The target was a universal stress protein from Wenzhouxiangellaceae.

Target sequence: MPFQHTSVLVAVDDSESAGRALDFALELAETLRLPVRIVHATRPRHGRAGEVRTIDYEEVQQAAGGIPEYELAAAVLDRALAQAGERAVSVEPVLLSGDPAEALLRYAAECDRPMLVVGRRGRGRLQGLLMGSVSDKTVRLARCPVIVIH

Starting minibinder sequence: MFEIEIKEKDGKLKAVISLEDKKVEIILNEEDDIEKLREKIKEYIKEVAKVFGIFYDLTDEEIEFLRKNR

Structure prediction before any mutation:
């Protein structure tokens, strides 16, 4: 039976578990011949609670002296792309603005039949702004399959 | 080695598949049909195990377990 998914999404945040999740997601995607989207969400300094937006990663990369919080978030994706290297499948960065777990869940819900890969632990206590980890919320709330890498 | 846990709540099924001493956990949510869920479990174990360089063939007992459990 053909596997019914069209993409692999992986959430990254510079943690070691996110790095392992990225490696796993890339190997899985190459095994399945599916594209990969590397997703990072950053909470804006002055955003409203619950607000989620997709930020144009390429525009952030091309703007010299742009918005500092988006530059830092884009750098997380830069490092993840460098870790990924050249691959047999398409690898695209996705930058989101908003609460990381909520942004990731909304983005996954908009994708056609994704598989979502997350690390079990993010960066320590994620800025103290979240109640629990991205993995805990995605396991409870995602409507797509979730793979948690320890 | 792997472990499979299937939970039911309000008529909806959730599977938690733990592989390689919980190095990898796969969560499959919101299936109404146990037979569809069992086929998903089989496919996920097979494909995810390839990433570890391990080829799982489910034993006859494991296949029968998946077919019987709700």
């Amino acid at each position: 039976m053909p596997f019914q998914h069209t993409s692999v999404l992986v959430a990254v945040d510079d943690s070691e578990s996110a790095g392992r999740a990225l490696d796993f997601a890339l190997e899985l995607a190459e095994t399945l011949r599916l594209p990969v989207r590397i997703v990072h969400a950053t909470r804006p300094r002055h955003g409203r609670a619950g607000e989620v937006r997709t930020i144009d990663y390429e525009e952030v990369q091309q703007a010299a002296g742009g918005i500092p919080e988006y530059e830092l978030a884009a750098a997380v994706l830069d490092r993840a792309l460098a870790q990924a290297g050249e691959r047999a499948v398409s690898v695209e960065p996705v930058l989101l603005s908003g609460d990381p777990a909520e942004a990731l869940l909304r983005y996954a819900a908009e994708c056609d039949r994704p598989m979502l890969v997350v690390g079990r632990r993010g960066r320590g206590r994620l800025q103290g702004l979240l109640m629990g980890s991205v993995s805990d919320k995605t396991v409870r709330l995602a409507r797509c399959p979730v793979i948690v890498i320890h | 080695m792997f472990e499979i846990e299937i939970k039911e709540k309000d008529g909806k099924l959730k599977a938690v598949i733990s592989l390689e001493d919980k190095k990898v956990e796969i969560i499959l949510n919101e299936e109404d049909d146990i037979e569809k869920l069992r086929e998903k479990i089989k496919e996920y174990i097979k494909e995810v195990a390839k990433v570890f360089g391990i080829f799982y063939d489910l034993t006859d007992e494991e296949i029968e377990f998946l077919r019987k459990n709700r």

All structures and binding effects reported here were computed, and none was measured.

With the changes I27V/Y44R, predicted affinity fell sharply, and the mutant could not be placed on the target with any confidence. In the starting design, which served as the reference, I27 on the binder's third strand rested against target V139 and made a backbone hydrogen bond with V146. Y44, on the binder's first helix, lay against target F3, H5, M115 and P145 and hydrogen-bonded to H5. Valine shortened the first side chain, while arginine put a flexible, charged group into a largely nonpolar site. Losing the ring seemed the more disruptive change, but the two were not separated.

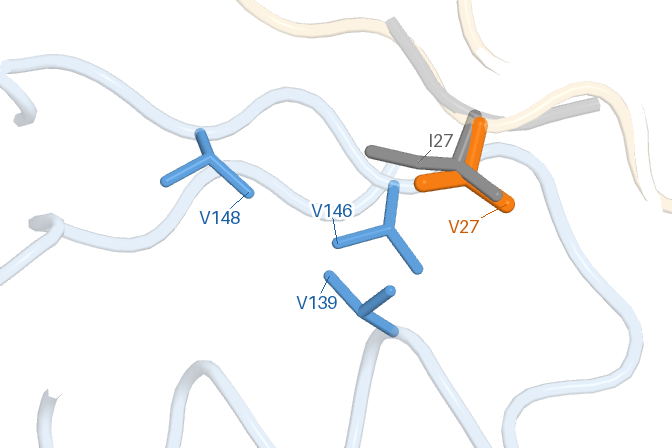
Binder change I27V near target V139, V146 and V148, with the old side chain in gray, the new one in orange and target residues in blue. Dashes in these pictures mark polar contacts in a single prediction; the description keeps to bonds found in a majority of the models.

As a result of K23Y, predicted affinity decreased. K23, on the binder's third strand, had shared a backbone hydrogen bond with target H150. The tyrosine only grazed target V148, I149 and H150, and that bond was gone. Since the bond belonged to the main chain, the bulky ring had probably unsettled the pairing of the binder's strand with the end of the target.

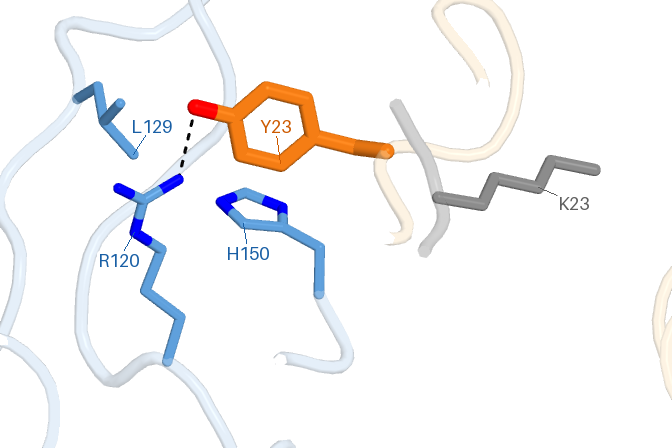
Binder change K23Y, shown with target R120, L129 and H150.

Next came E25L/V48G, which greatly worsened predicted binding and left no reliable model of the complex. Binder E25 had paired its backbone with target V148 and also hydrogen-bonded to H150, and a leucine side chain could offer no such polar interaction. V48, in the binder's first helix, had only brushed target F24, but glycine removed its side chain altogether and tends to destabilize helices. Either change could have been responsible.

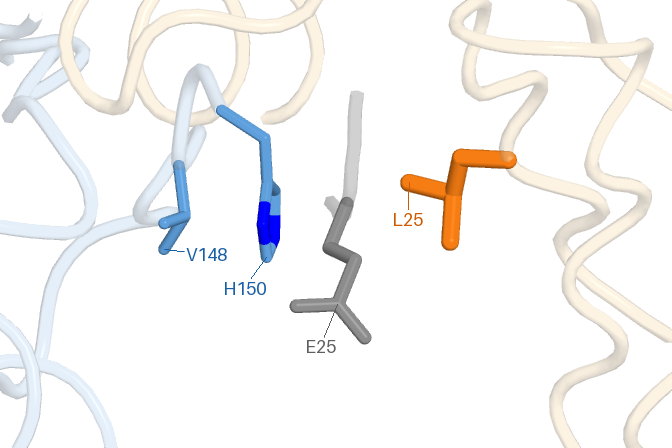
Binder change E25L beside target V148 and H150, with the mutant overlaid on the reference's pose.

With V24I, affinity was expected to stay about where it was. This position on the binder's third strand sat against target F24 and I149 with either side chain. Both residues are hydrophobic, β-branched and comfortable in strands, so the site apparently accepted the extra carbon without benefiting from it. The reference kept its valine.

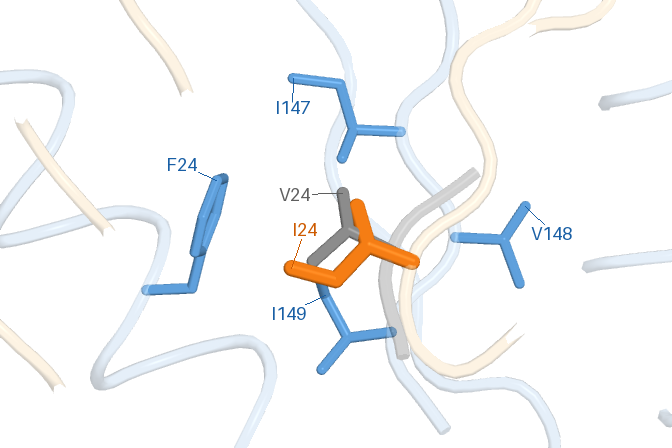
Binder change V24I among target F24, I147, V148 and I149.

Following K22D/I26V, computed affinity dropped steeply. Both positions lay on the binder's third strand. K22 had been in faint contact with target H150, and aspartate made no lasting contact at all. I26 had nestled against target I147, whereas the shorter valine only skimmed V146 and I147. Binder K23 picked up contact with target H150, but binder Y44 lost its packing against H5. Thinner hydrophobic cover over the target's strand was a plausible cause, although the charge reversal at binder position 22 may also have mattered.

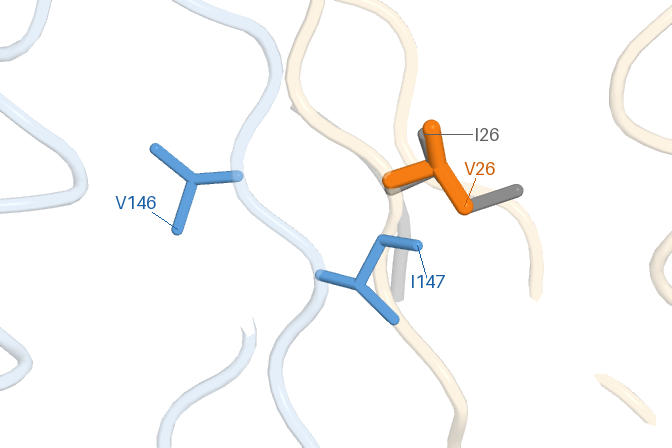
Binder change I26V next to target V146 and I147.

The pair I26T/L28F weakened binding in the prediction. Both third-strand positions kept their partners, with binder T26 on target I147 and binder F28 on target P145. Binder N29 gained a hydrogen bond to the backbone of target V139. However, binder Y44 lost its hydrogen bond and packing with target H5, along with its contact with P145. The larger phenylalanine may have crowded Y44 away from the proline they had shared, and threonine brought a hydroxyl into a nonpolar spot.

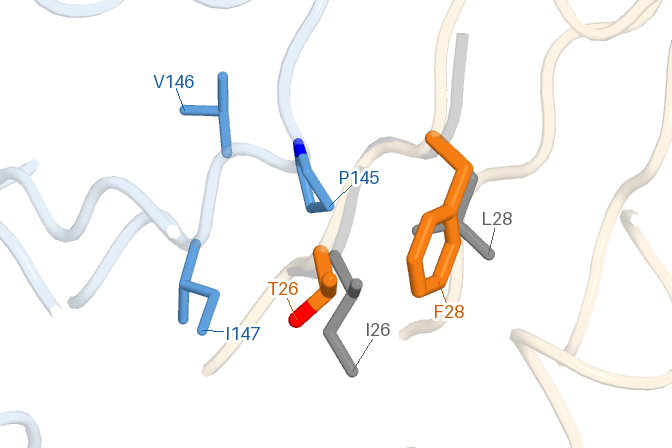
Binder changes I26T and L28F with target P145, V146 and I147.

In the case of E43L/V51F, modelled affinity went down. Both changes were in the binder's first helix. Leucine at position 43 touched target F3, as glutamate had. Binder V51 had fitted against F24, E27 and L28 on a target helix, and phenylalanine kept these neighbors while reaching T31 as well. Nothing was visibly lost, so the contacts did not explain the decline.

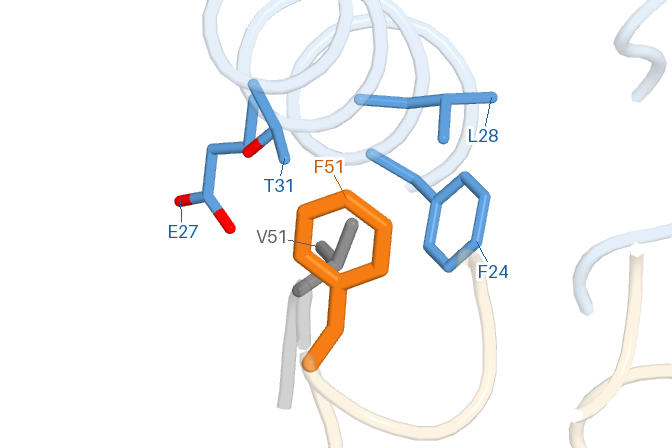
Binder change V51F facing target F24, E27, L28 and T31.

After E43D, predicted affinity held roughly steady. Aspartate kept the negative charge at this binder position and, though shorter, still met target F3. The length of the acidic side chain seemed to matter little beside that ring, and the change was not retained.

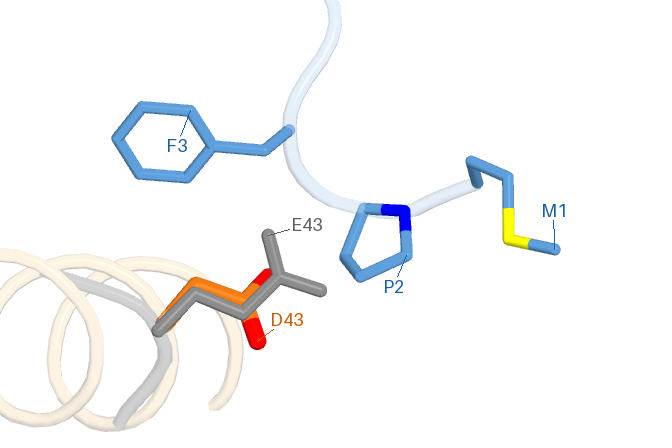
Binder change E43D near target M1, P2 and F3.

Then came K22A/Y44W, which made predicted binding worse. Alanine at binder position 22 touched target H150 as lightly as lysine had. Tryptophan at binder position 44 kept target M115 and P145 and added I147, but gave up F3 and H5, including the hydrogen bond. This suggested that tyrosine's size and hydroxyl suited the site better than a larger ring, although the alanine's share of the loss was unknown.

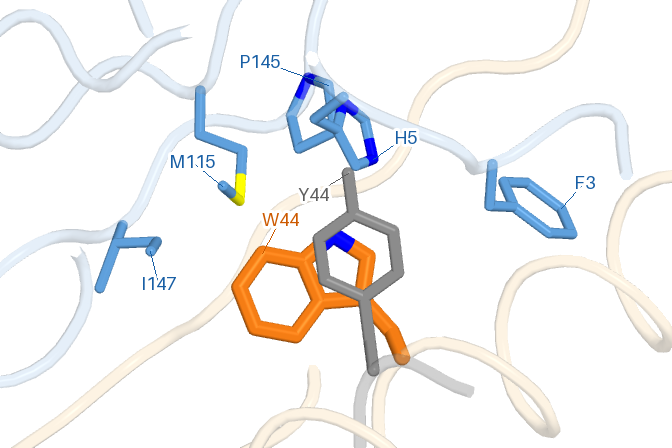
Binder change Y44W among target F3, H5, M115, P145 and I147.

With E43L alone, predicted affinity increased, and this mutant became the reference. The binder residue still lay against target F3, but now offered the ring a hydrocarbon surface where glutamate and aspartate had both carried a charge. That better chemical match probably accounted for the gain. The result also pointed to V51F as the costly half of E43L/V51F.

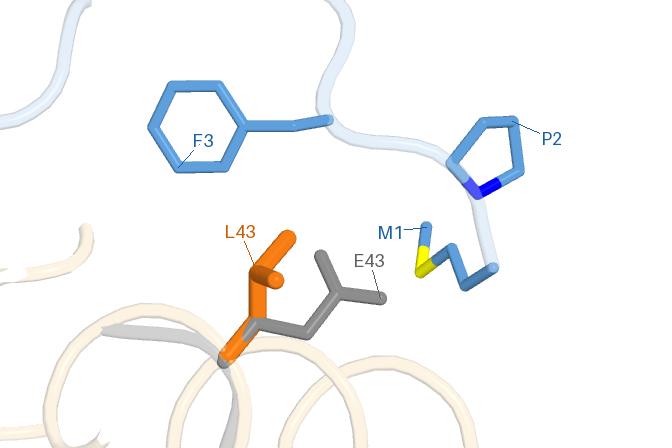
Binder change E43L near target M1, P2 and F3.

As a result of I26M/K50P, computed affinity fell far below that of the new reference. Methionine at binder position 26 maintained contact with target I147. K50, in the binder's first helix, had leaned on target T31, which proline scarcely reached, and binder N29 lost its hydrogen bond to the backbone of target A142. Proline lacks the backbone NH needed within a helix, making it the likelier cause, though the methionine was not tested alone.

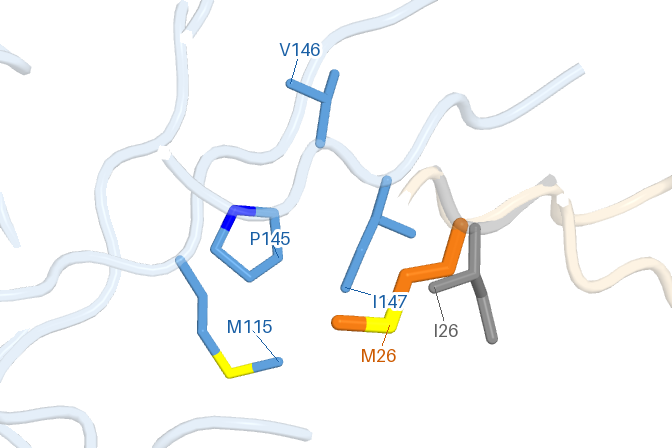
Binder change I26M with target M115, P145, V146 and I147.

The combination I4V/K40Y improved predicted binding, and both changes joined E43L in the reference. Position 4, on the binder's first strand, had no persistent target contact before or after. In the binder's first helix, K40 had touched target M1, while tyrosine settled against P2. Binder K12 gained packing against target R140 and a hydrogen bond to its backbone, and binder K23 gained packing against H150. Meanwhile, binder K14 lost a hydrogen bond to the backbone of target V139, and binder I26 lost contact with I147. Aromatic rings often stack well on proline, which could explain the gain, but a small repositioning caused by I4V could not be excluded.

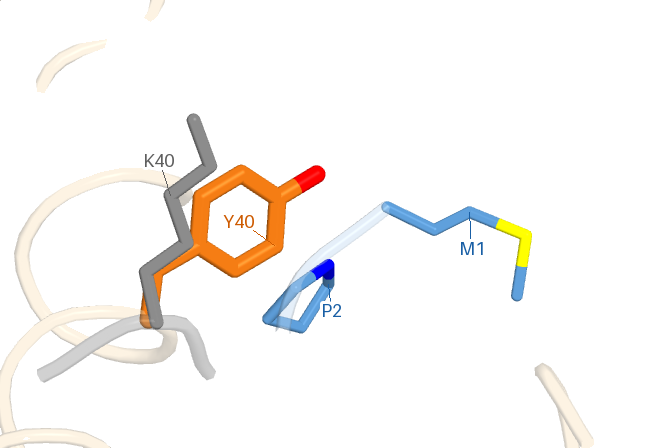
Binder change K40Y beside target M1 and P2.

With V48A, affinity was predicted to drop markedly. In the current reference, binder V48 rested on target F24, and alanine no longer held that contact. Binder I26 regained target I147, but binder K12 lost both its interactions with R140, and binder L43 lost P2. Since alanine suits helices, the missing hydrophobic bulk was the likely problem, and its effect appeared to spread across the interface. The earlier loss with E25L/V48G was consistent with this reading.

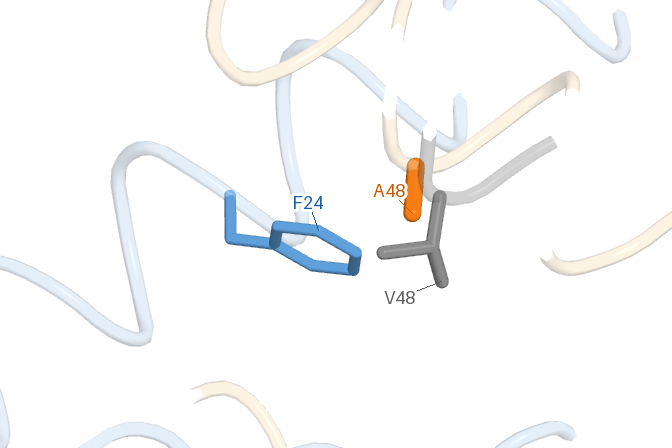
Binder change V48A opposite target F24.

Following V51Y, modelled affinity decreased severely. Binder valine had contacted target F24, E27 and L28, whereas tyrosine kept only F24 of these and reached to I149. Binder Y40, Y44 and E47 gained contacts with target F3, I147 and L28, respectively. However, binder K12 lost its packing on target R140, binder L43 lost P2, and binder Y44 lost its hydrogen bond to H5. Taken with V51F, this suggested that an aromatic ring was too large to sit here without disturbing the fit of the helices.

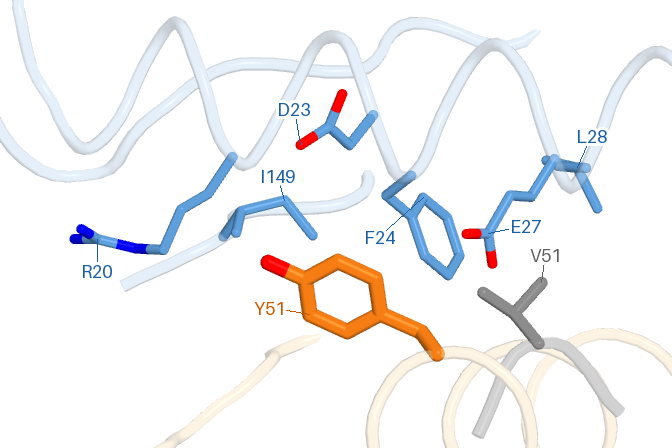
Binder change V51Y with target R20, D23, F24, E27, L28 and I149.

Next was V51Y/R70Q, which also left predicted binding much weaker than the reference's. The binder's terminal position 70 made no stable target contact as either residue. Binder Y51 touched only target F24. Binder I26 and Y44 gained target I147 and binder E47 gained L28, but the same interactions with target R140, P2 and H5 disappeared as with V51Y alone. The tyrosine was evidently enough to account for the loss.

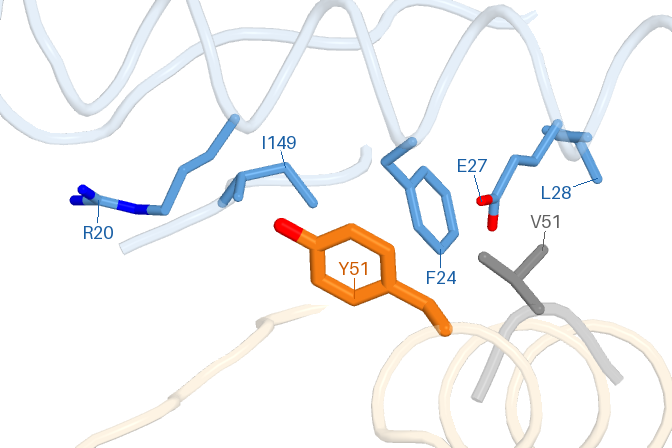
Binder change V51Y, from the V51Y/R70Q mutant, with target R20, F24, E27, L28 and I149.

With E47N/N69F, affinity was expected to remain much the same, so neither change was kept. E47, in the binder's first helix, had spanned target F3 and L32, and the shorter asparagine reached only L32. Position 69, in the binder's second helix, had no lasting target contact either way. Binder K12 gained a hydrogen bond to the backbone of target V139, and binder N29 and K50 gained contacts with A142 and T31. Binder K12, L43 and F52 lost their packing on target R140, P2 and F24, respectively. These shifts may have roughly cancelled.

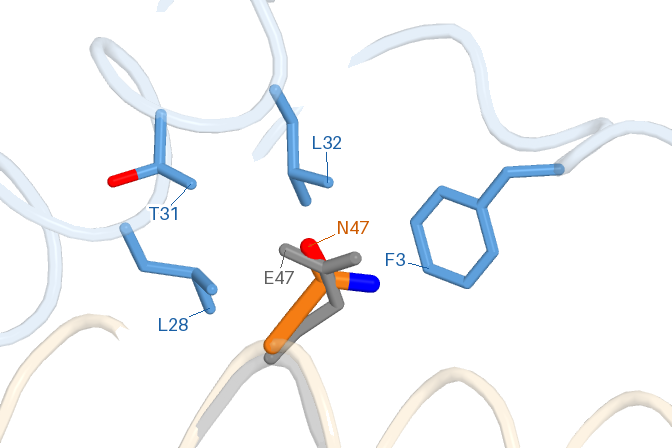
Binder change E47N near target F3, L28, T31 and L32.

The best design overall carried I4V/K40Y/E43L. It was predicted to bind far better than the starting design, with a confidently modelled interface.

Final minibinder sequence: MFEVEIKEKDGKLKAVISLEDKKVEIILNEEDDIEKLREYIKLYIKEVAKVFGIFYDLTDEEIEFLRKNR

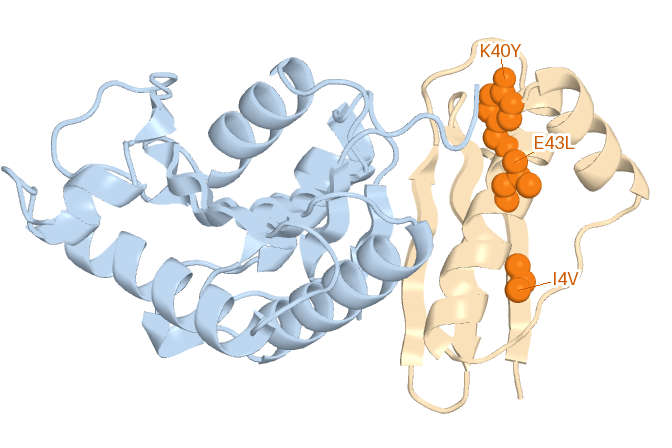
The whole final complex, with the target in pale blue, the binder in pale orange and the side chains that differ from the start as orange spheres.

For this target, the predictions favored a binder strand whose positions 23, 25 and 27 paired through the backbone with target H150, V148 and V146. Along that strand, the best design kept K23 and E25 by target H150, and hydrophobic residues at 24, 26, 27 and 28, with valine or isoleucine serving equally at 24. Binder K12 and N29 added hydrogen bonds to the target backbone at R140 and A142.

On the binder's first helix, the predictions favored leucine over an acid at 43, against target P2 and F3, and tyrosine at 44 to bridge F3, H5, M115 and P145. Tyrosine at binder position 40 appeared to suit target P2, though it was tested only alongside I4V. Compact valines at binder positions 48 and 51, beside F52, covered the patch around target F24.

The clearest things to avoid were an aromatic ring at binder position 51, tyrosine at 23 and a side chain smaller than valine at 48. Replacing binder E25, I26 or Y44, or putting proline at 50, also went with weaker predicted binding, but only in mutants that carried a second change.